User: The target is the Sui m 13 allergen from Decapoda: MAQFEGKYKHDRDENFEAFLEKIGTNFVMRKMASKAKPSIEVKIEGDTWTVQVVAAVKTVTMKFKLGEETEIDTQDGKIKVIFGLEGNKLTQRPADTQNSKAVLVEREFTGEGINQKMTHLSSGAVGMRCFVRA

The starting antibody Fv, numbered sequentially along each chain: VH: EVQLLESGGGLVQPGGSLRLSCAASGFTFFFQRDSWVRQAPGKGLEWVSAIILIVKDIYYADSVKGRFTISRDNSKNTLYLQMNSLRAEDTAVYYCARLVIRYNYQTMLWGRGTLVTVSS VL: QSVLTQPPSVSAAPGQKVTISCSGSSSNFGRGDVSWYQQLPGTAPKLLIYDFTKRASGIPDRFSGSKSGTSATLGITGLQTGDEADYYCGTEYSDEFLLVFGGGTKLTVL

Computed backbone of the complex, before any changes:
């Protein structure tokens, strides 16, 4: 759908470094992650979504169908998530909610950009990364 | 497994230039900092310069700012240090060092070093 | 003024325990990581400890780190003659990724 597709550039963070600290991310990693200003590219072909997180020298590609368990790459290996759509909000739910590192990601597409909310399920800690249409 | 190998050291006169290379075998990582660290004969470690791979941010020690330029060729997995306007106090063994950060731990790799001698 | 201070040398007998201190300021230690490095004679440094207390991969548990206020400590138990080396603490300032090393401590195993 056209309301989701496009290219989005990083605009601002809210509580992101504090979120990372709260969930136990070490100091150097927190600083590297906080300084990263990725872009997001969204394409939808039929029932298949492709979401690319594009940073300096690396691109992370997530290709998925809503409701299907999908394996995505992280720095600590692969994890399983389930993507869903609730109105204008693309949800990324960890398949294993009992994992102490489980994070819910909610991407709200506002027409002008993406408000990405990250919730650490075991502690309730919240951080935001916000993007604007490029 | 990743190994680092420096090259390009040698004898140069004051005011001269050298270019150091650090070839890495193996993979690059999302959270990675590549650095140059030097050690003058009989002295301690001194950080010189670093590049943060994910953001391409570049940092220099004050003692080398304006004279040295760090760069990286990602296609060759090679780190460079262009050293201009060299001075006697730049005489040192130059190490490249790679910090790799994972959620649960850190790993740091060091090359064997290359000697730069700045002398008349 | 922002210099990390280490004793220039320490010594202990084989099998004994030694500690090496690294003193900084609140600006050095408040938001920074403190790491410890071993440099054996004629070799490149090796990371021992990061984030004050965490051992790097492959480092035996007889190496330990601790933090107290504006000071960090490297502890080595069961000293071996092969531990004779220079030991450096290093820290990174918040938001600038500046890495500063202490002056180094020479460990002699007598």
């Amino acid at each position: 759908m056209a309301q989701f597709e496009g290219k989005y550039k990083h605009d601002r963070d809210e509580n992101f470094e504090a979120f990372l600290e709260k969930i136990g991310t070490n100091f150097v990693m927190r600083k590297m992650a906080s300084k990263a200003k990725p872009s997001i590219e969204v394409k939808i072909e039929g029932d298949t979504w492709t979401v690319q997180v594009v940073a300096a020298v690396k691109t992370v590609t997530m290709k998925f169908k809503l409701g299907e368990e999908t394996e995505i790459d992280t720095q600590d290996g692969k994890i399983k998530v389930i993507f869903g759509l609730e109105g204008n909000k693309l949800t990324q739910r960890p398949a294993d909610t009992q994992n102490s590192k489980a994070v819910l990601v909610e991407r709200e597409f506002t027409g002008e950009g993406i408000n990405q909310k990250m919730t650490h399920l075991s502690s309730g800690a919240v951080g935001m990364r916000c993007f604007v249409r490029a | 497994e990743v190994q680092l190998l420096e090259s390009g050291g040698g004898l140069v006169q004051p005011g001269g230039s050298l270019r150091l290379s650090c070839a890495a075998s193996g993979f690059t990582f999302f959270f990675q900092r590549d650095s140059w660290v030097r050690q003058a004969p009989g002295k301690g470690l001194e950080w010189v310069s670093a590049i943060i791979l994910i953001v391409k941010d570049i940092y220099y020690a004050d003692s080398v700012k304006g004279r040295f330029t760090i760069s990286r060729d990602n296609s060759k997995n090679t780190l460079y240090l262009q050293m201009n306007s060299l001075r006697a106090e730049d005489t040192a063994v130059y190490y490249c060092a790679r910090l790799v950060i994972r959620y649960n731990y850190q790993t740091m790799l060091w090359g064997r070093g290359t000697l730069v001698t700045v002398s008349s | 003024q922002s210099v990390l201070t280490q004793p220039p040398s320490v010594s202990a007998a084989p099998g004994q325990k030694v500690t090496i201190s690294c003193s900084g300021s609140s600006s050095n230690f408040g938001r920074g990581d403190v790491s410890w490095y071993q440099q054996l004679p004629g070799t490149a440094p090796k990371l021992l400890i990061y984030d004050f207390t965490k051992r790097a991969s492959g480092i035996p548990d007889r190496f330990s780190g601790s933090k107290s206020g504006t000071s960090a400590t490297l502890g080595i138990t069961g000293l071996q003659t092969g531990d004779e080396a220079d030991y450096y603490c290093g820290t990174e300032y918040s938001d600038e990724f500046l890495l500063v090393f202490g002056g180094g401590t020479k460990l002699t195993v007598l």

Expert: All structures and outcomes here come from computation, and real binding may differ.

User: What does VH F29W+I54K with VL D51S do?

Expert: This candidate is less likely to bind, by the model. The replacements enlarge an aromatic in CDR-H1, add a charge to CDR-H2 and remove one from CDR-L2. Neither design docks reliably, so contacts cannot explain the difference. The start remains the working design.

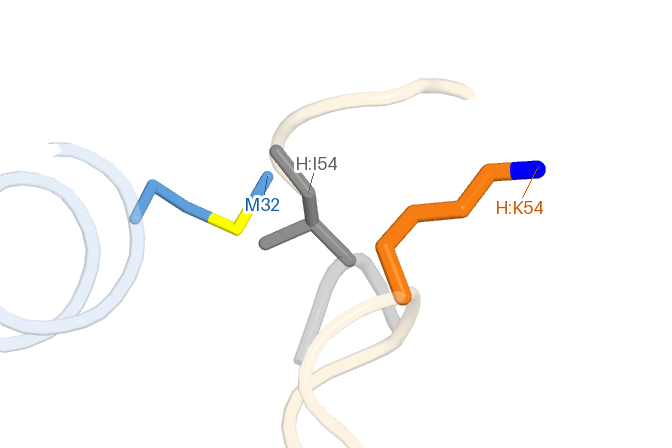
VH I54K near target M32, with the old binder laid onto the new pose, the old side chain gray, the new one orange and target residues blue. Here and below, any dashes link polar atoms that lie close in one sampled model; the text goes by what most predictions agree on, which may be fewer bonds.

User: And VH K56E, in CDR-H2?

Expert: It is predicted to stabilize the complex and joins the working design. A credible pose emerges, with VH E56 against target A56. The glutamate forms no salt bridge, but the site includes target K35 and K58, so reversing the charge may relieve repulsion.

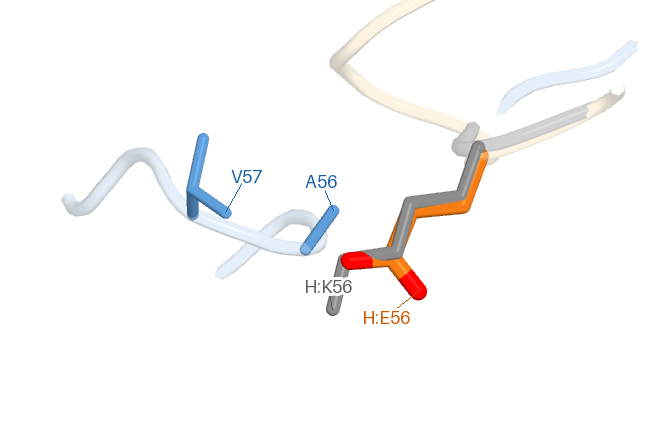
VH K56E with target A56 and V57.

User: What about VH I101T+Y103H, in CDR-H3?

Expert: By the model, binding becomes less likely, and neither is kept. VH I101 rests on target V28, M29 and M32, while VH Y103 hydrogen-bonds to the backbone of target I23 and lies against T25, D76 and K101. The candidate has no dependable pose. Polar threonine may suit that greasy helix poorly, and histidine has less reach than tyrosine; either could be responsible.

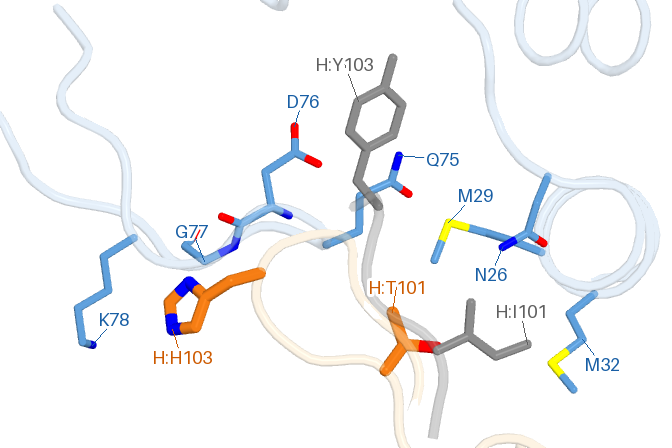
VH I101T+Y103H laid onto the earlier design's pose, with target M29, M32 and D76.

User: How does VH F31Y+R102Y fare?

Expert: Predicted stability is about the same, so the working design stands. In CDR-H1, tyrosine covers target M29, M32, A33 and Q75 just as phenylalanine does. In CDR-H3, VH Y102 gives up arginine's hydrogen bond to the target Q75 backbone and finds no lasting partner. Nearby, VH I101 loses target M32, and VH Y103 trades target K101 for G77. That hydrogen bond appears dispensable here.

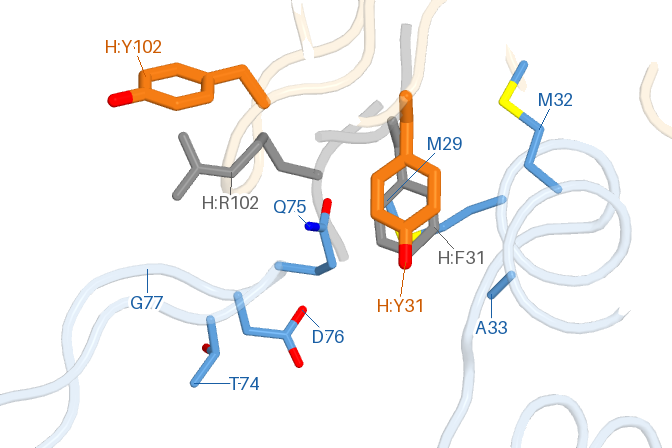
VH F31Y+R102Y with target M29, M32, A33 and Q75.

User: And VH R102L with VL D33E?

Expert: The pair is predicted to destabilize the complex and is dropped. The pose becomes uncertain. Leucine cannot make the side-chain bond to target Q75, but neither can the tolerated tyrosine, so that loss is an incomplete explanation. VL D33, in CDR-L1, grazes target F27 and V28, where a longer acid might push charge against nonpolar surface.

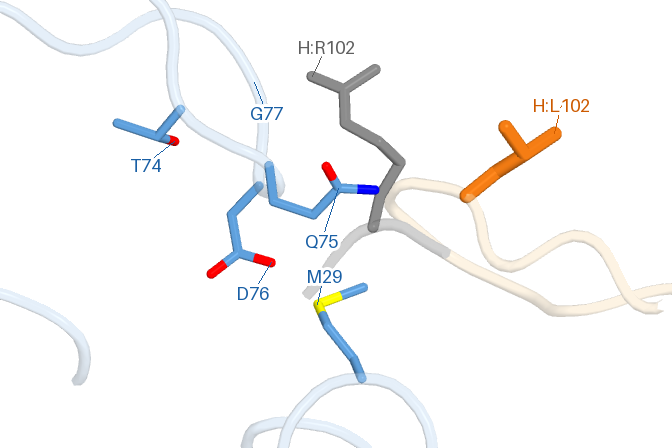
VH R102L with target Q75 and D76.

User: What happens with VH T28F+I52L and VL G32R?

Expert: The model makes this one less likely to bind and cannot place it reliably, so it is set aside. In the working design, the VH T28 backbone hydrogen-bonds to target K58, VH I52 in CDR-H2 meets target M32, and VL G32 skims target F27. Added bulk at either small residue, or leucine's different branching, could disturb the fit.

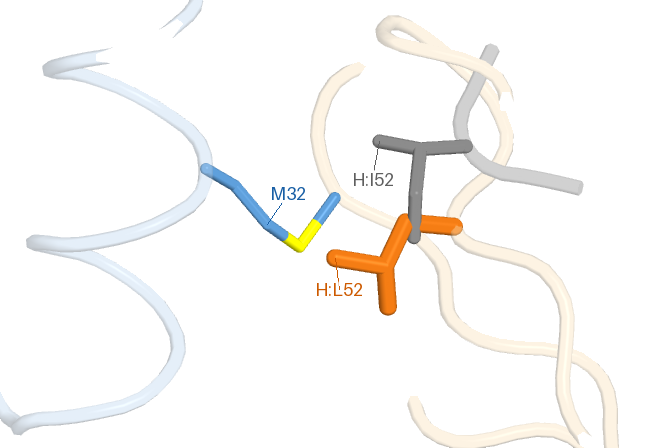
VH I52L with target M32.

User: And VH T28Q+F31S+Y103L?

Expert: Destabilization is predicted, with no clear docking, and none carries forward. Serine removes the ring covering target M29, M32 and A33, and leucine lacks tyrosine's hydroxyl for bonding to target I23. VH T28 binds target K58 through its backbone, which glutamine could in principle also do. The lost rings are plausible causes, though neither is isolated.

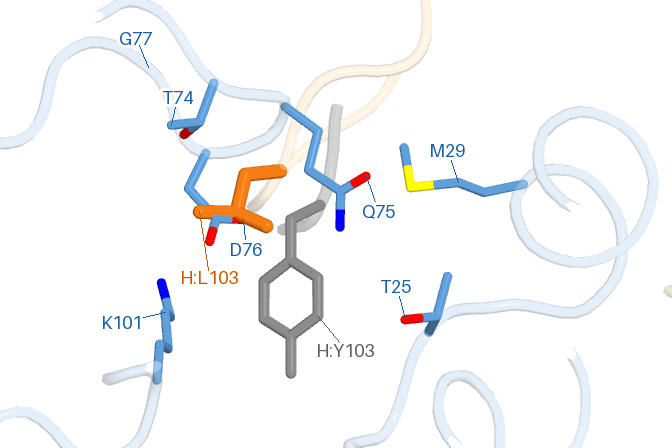
VH Y103L laid onto the earlier design's pose, with target T25, D76 and K101.

User: What about VH I52Y with VL D51S?

Expert: This candidate is less likely to bind, by the model, and the working design stays. Its placement is unresolved. VL D51 only brushes target N26, whereas VH I52 sits against target M32, where tyrosine may be too large. Both replacements tried at VH 52 accompany a lost pose, though always alongside other changes.

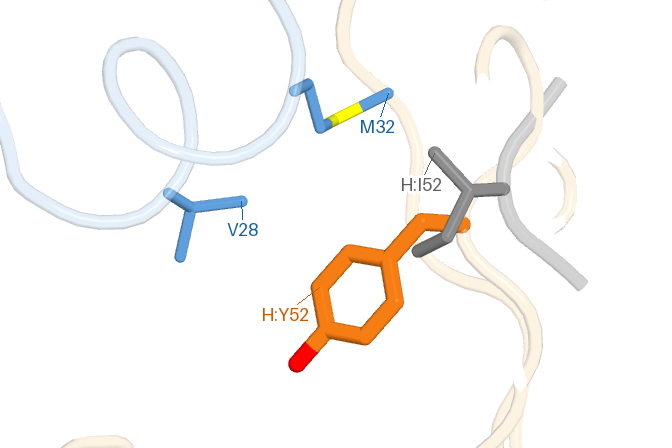
VH I52Y with target V28 and M32.

User: How about VH Y103R+Q106I with VL D33A?

Expert: Together they are predicted to stabilize the complex, and all enter the working design. VH R103 loses tyrosine's hydrogen bond to target I23 but still lies along I23 and T25, forms a salt bridge with target D76 and bonds through its backbone to target N26. VH I106 swaps a hydrogen bond to target N26 for packing against N26 and V28, and VL A33 settles against target F27.

The VH R102 backbone also reaches target N26, and VL Y93 gains target K31, while VL F97 leaves target K31, M32 and K35. Pairing a charge and putting nonpolar groups beside nonpolar ones probably help, but the credit is shared.

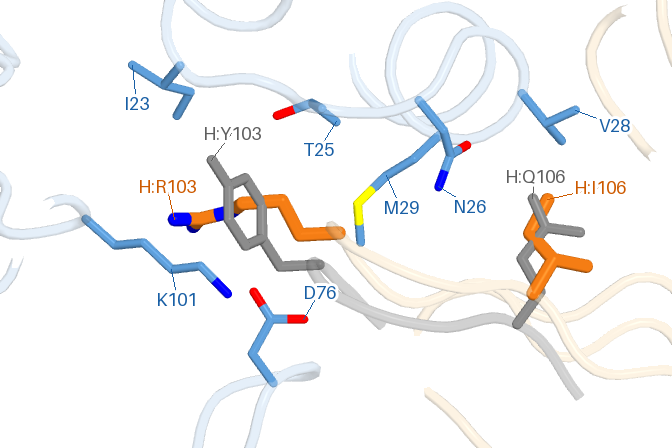
VH Y103R+Q106I with target I23, N26, V28 and D76.

User: And VH T28G+D57E?

Expert: The modelled likelihood of binding holds about level, and neither is adopted. Glycine preserves the backbone hydrogen bond to target K58, which needs no side chain. In CDR-H2, glutamate keeps aspartate's salt bridge with target K35, suggesting that charge matters more there than length.

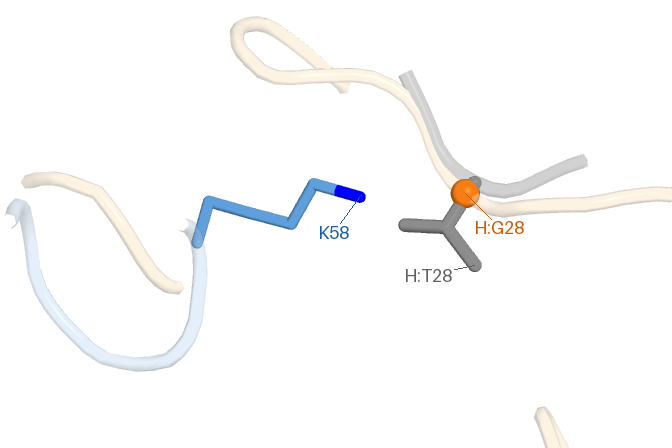
VH T28G with target K58.

User: What does VH R103N with VL K54E do?

Expert: It leaves predicted stability essentially unchanged, and the working design too. Asparagine gives up the salt bridge to target D76 and the bonds to N26, instead hydrogen-bonding to the backbone of target Q75 and G77. VH N104 picks up bonds to target G24 and N26, perhaps offsetting this and the losses at target N26, V28 and V57 elsewhere. VL 54 goes from a glancing contact with target N26 to nothing persistent. The salt bridge thus seems replaceable.

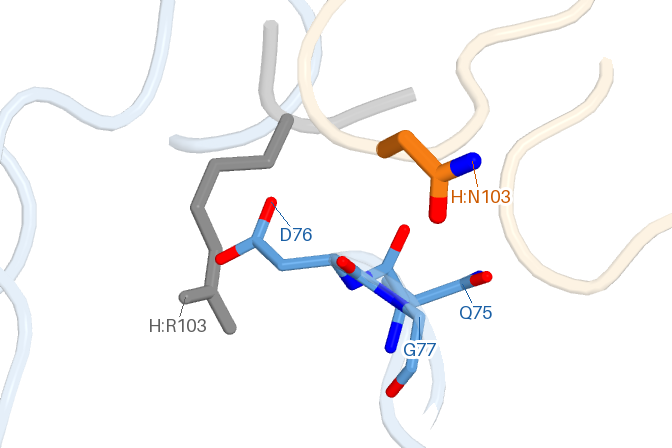
VH R103N with target Q75, D76 and G77, the old binder laid onto the new pose.

User: What about VH V55I+V100T with VL Y93S?

Expert: The complex is predicted to be destabilized, so these are left behind. VH 55 keeps its contacts with target K35 and A36, and VH 100 has no consistent partner either way. In CDR-L3, serine loses tyrosine's packing against target V28 and K31 and merely grazes F27. Also gone are the VH D57 salt bridge, the VH R103 backbone bond to target N26 and the VL E92 contact with target V28. Removing the ring is the likeliest cause, though an effect of VH T100 on loop shape is possible.

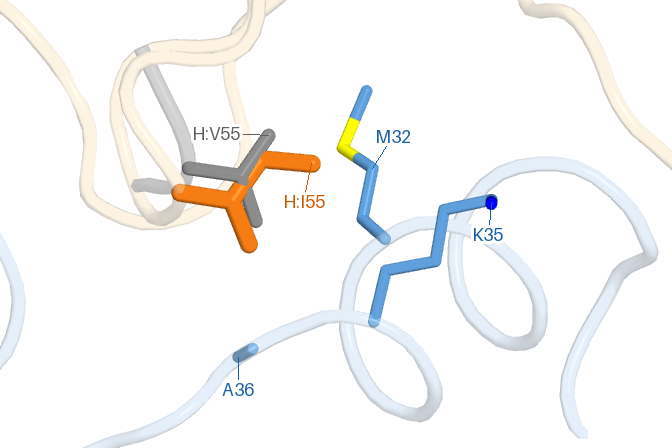
VH V55I with target M32, K35 and A36.

User: And VH F31Y+V55I with VL E92L?

Expert: This combination is more likely to bind, by the model, and becomes the working design. Each position keeps its partners: target M29, M32, A33 and Q75 for VH 31, K35 and A36 for VH 55, and V28 for VL 92. VH T28 adds a hydrogen bond to target K58 and VL D95 reaches target K31, while VH L53 leaves target V57. Leucine plausibly suits target V28 better than a charged glutamate, although no candidate tests it alone.

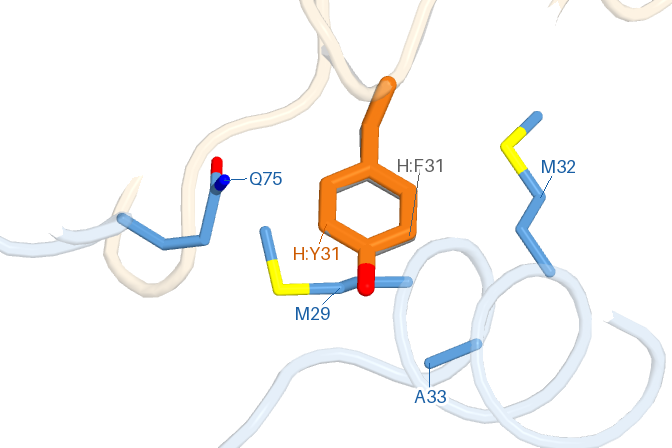
VH F31Y with target M29, M32, A33 and Q75.

User: How does VH R103L+N104D with VL L92T fare?

Expert: Binding is less likely, by the model, and the working design is retained. VH L103 keeps the backbone bond to target N26 and touches M29 and D76, but loses I23, T25 and the salt bridge. VH D104 gains a salt bridge with target K101, which asparagine only brushes. VL T92 still meets target V28 with less nonpolar surface, and VH T28 loses its added bond. Unlike arginine or asparagine, leucine offers no polar group near target D76, which may contribute.

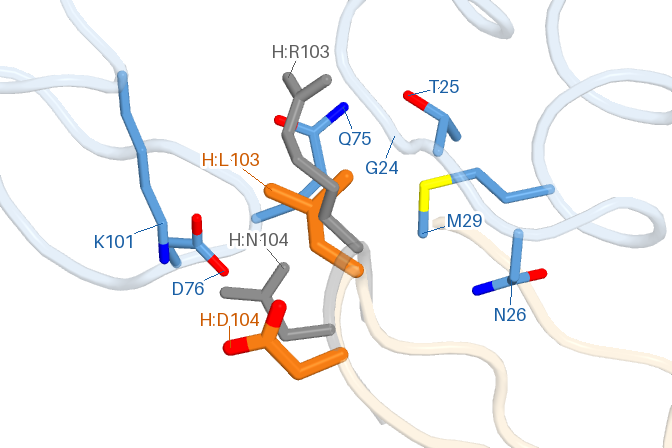
VH R103L+N104D with target N26, D76 and K101.

User: And VH I101V with VL R31K?

Expert: These are predicted to stabilize the complex, and both are kept. Valine rests on target V28, M29 and M32 as isoleucine does, and lysine in CDR-L1 skims target F27 as arginine does. The contacts do not explain the gain.

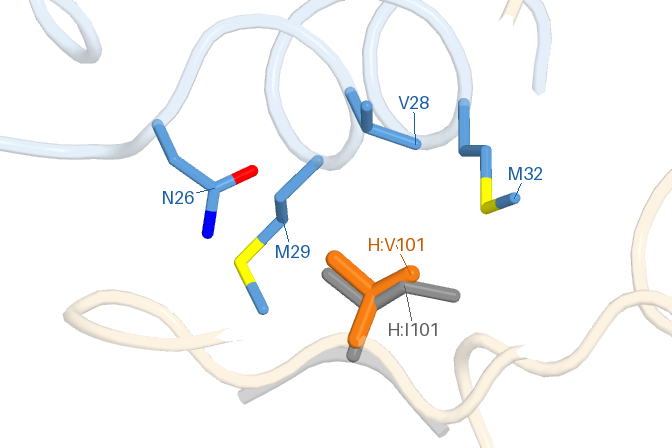
VH I101V with target V28, M29 and M32.

User: Which design is best overall, and what does this target want?

Expert: The best carries VH F31Y+V55I+K56E+I101V+Y103R+Q106I and VL R31K+D33A+E92L: VH: EVQLLESGGGLVQPGGSLRLSCAASGFTFFYQRDSWVRQAPGKGLEWVSAIILIIEDIYYADSVKGRFTISRDNSKNTLYLQMNSLRAEDTAVYYCARLVVRRNYITMLWGRGTLVTVSS VL: QSVLTQPPSVSAAPGQKVTISCSGSSSNFGKGAVSWYQQLPGTAPKLLIYDFTKRASGIPDRFSGSKSGTSATLGITGLQTGDEADYYCGTLYSDEFLLVFGGGTKLTVL

By the model it is far more likely to bind than the start, though confidence in its interface is moderate.

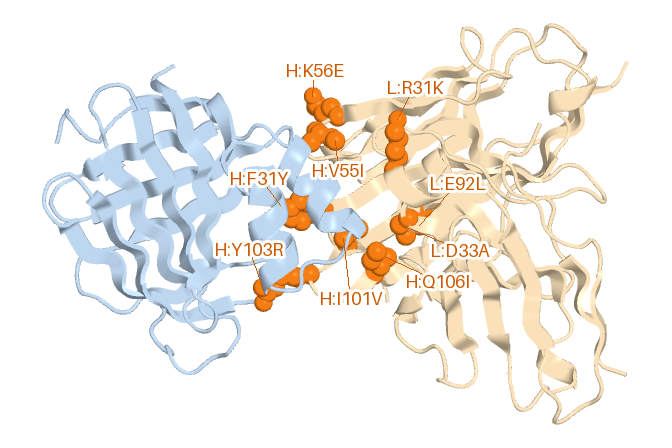
The whole final complex, with the target pale blue, the binder pale orange and side chains that differ from the start as orange spheres.

The predictions favor nonpolar cover for the target helix bearing F27, V28, M29 and M32: an aromatic at VH 31, branched aliphatics at VH 52, 101 and 106 and VL 92, alanine at VL 33 and tyrosine at VL 93. VH F30 and I54 extend that cover to target A55 and K58, and VH I55 to target K35 and A36.

Around this core they favor acids: VH E56, the only replacement shown to help alone, VH D57 or E57 for target K35, and VL D95 for target K31. VH 103 suits arginine pairing with target D76, or asparagine with a rearranged hydrogen-bond network. Backbone bonds from VH 28 to target K58 and from CDR-H3 to target N26 complete the fit.

They argue against lysine at VH 56 and, more tentatively because the replacements come in groups, against serine at VH 31 or VL 93, threonine at VH 101, leucine at VH 103, and reshaping VH I52.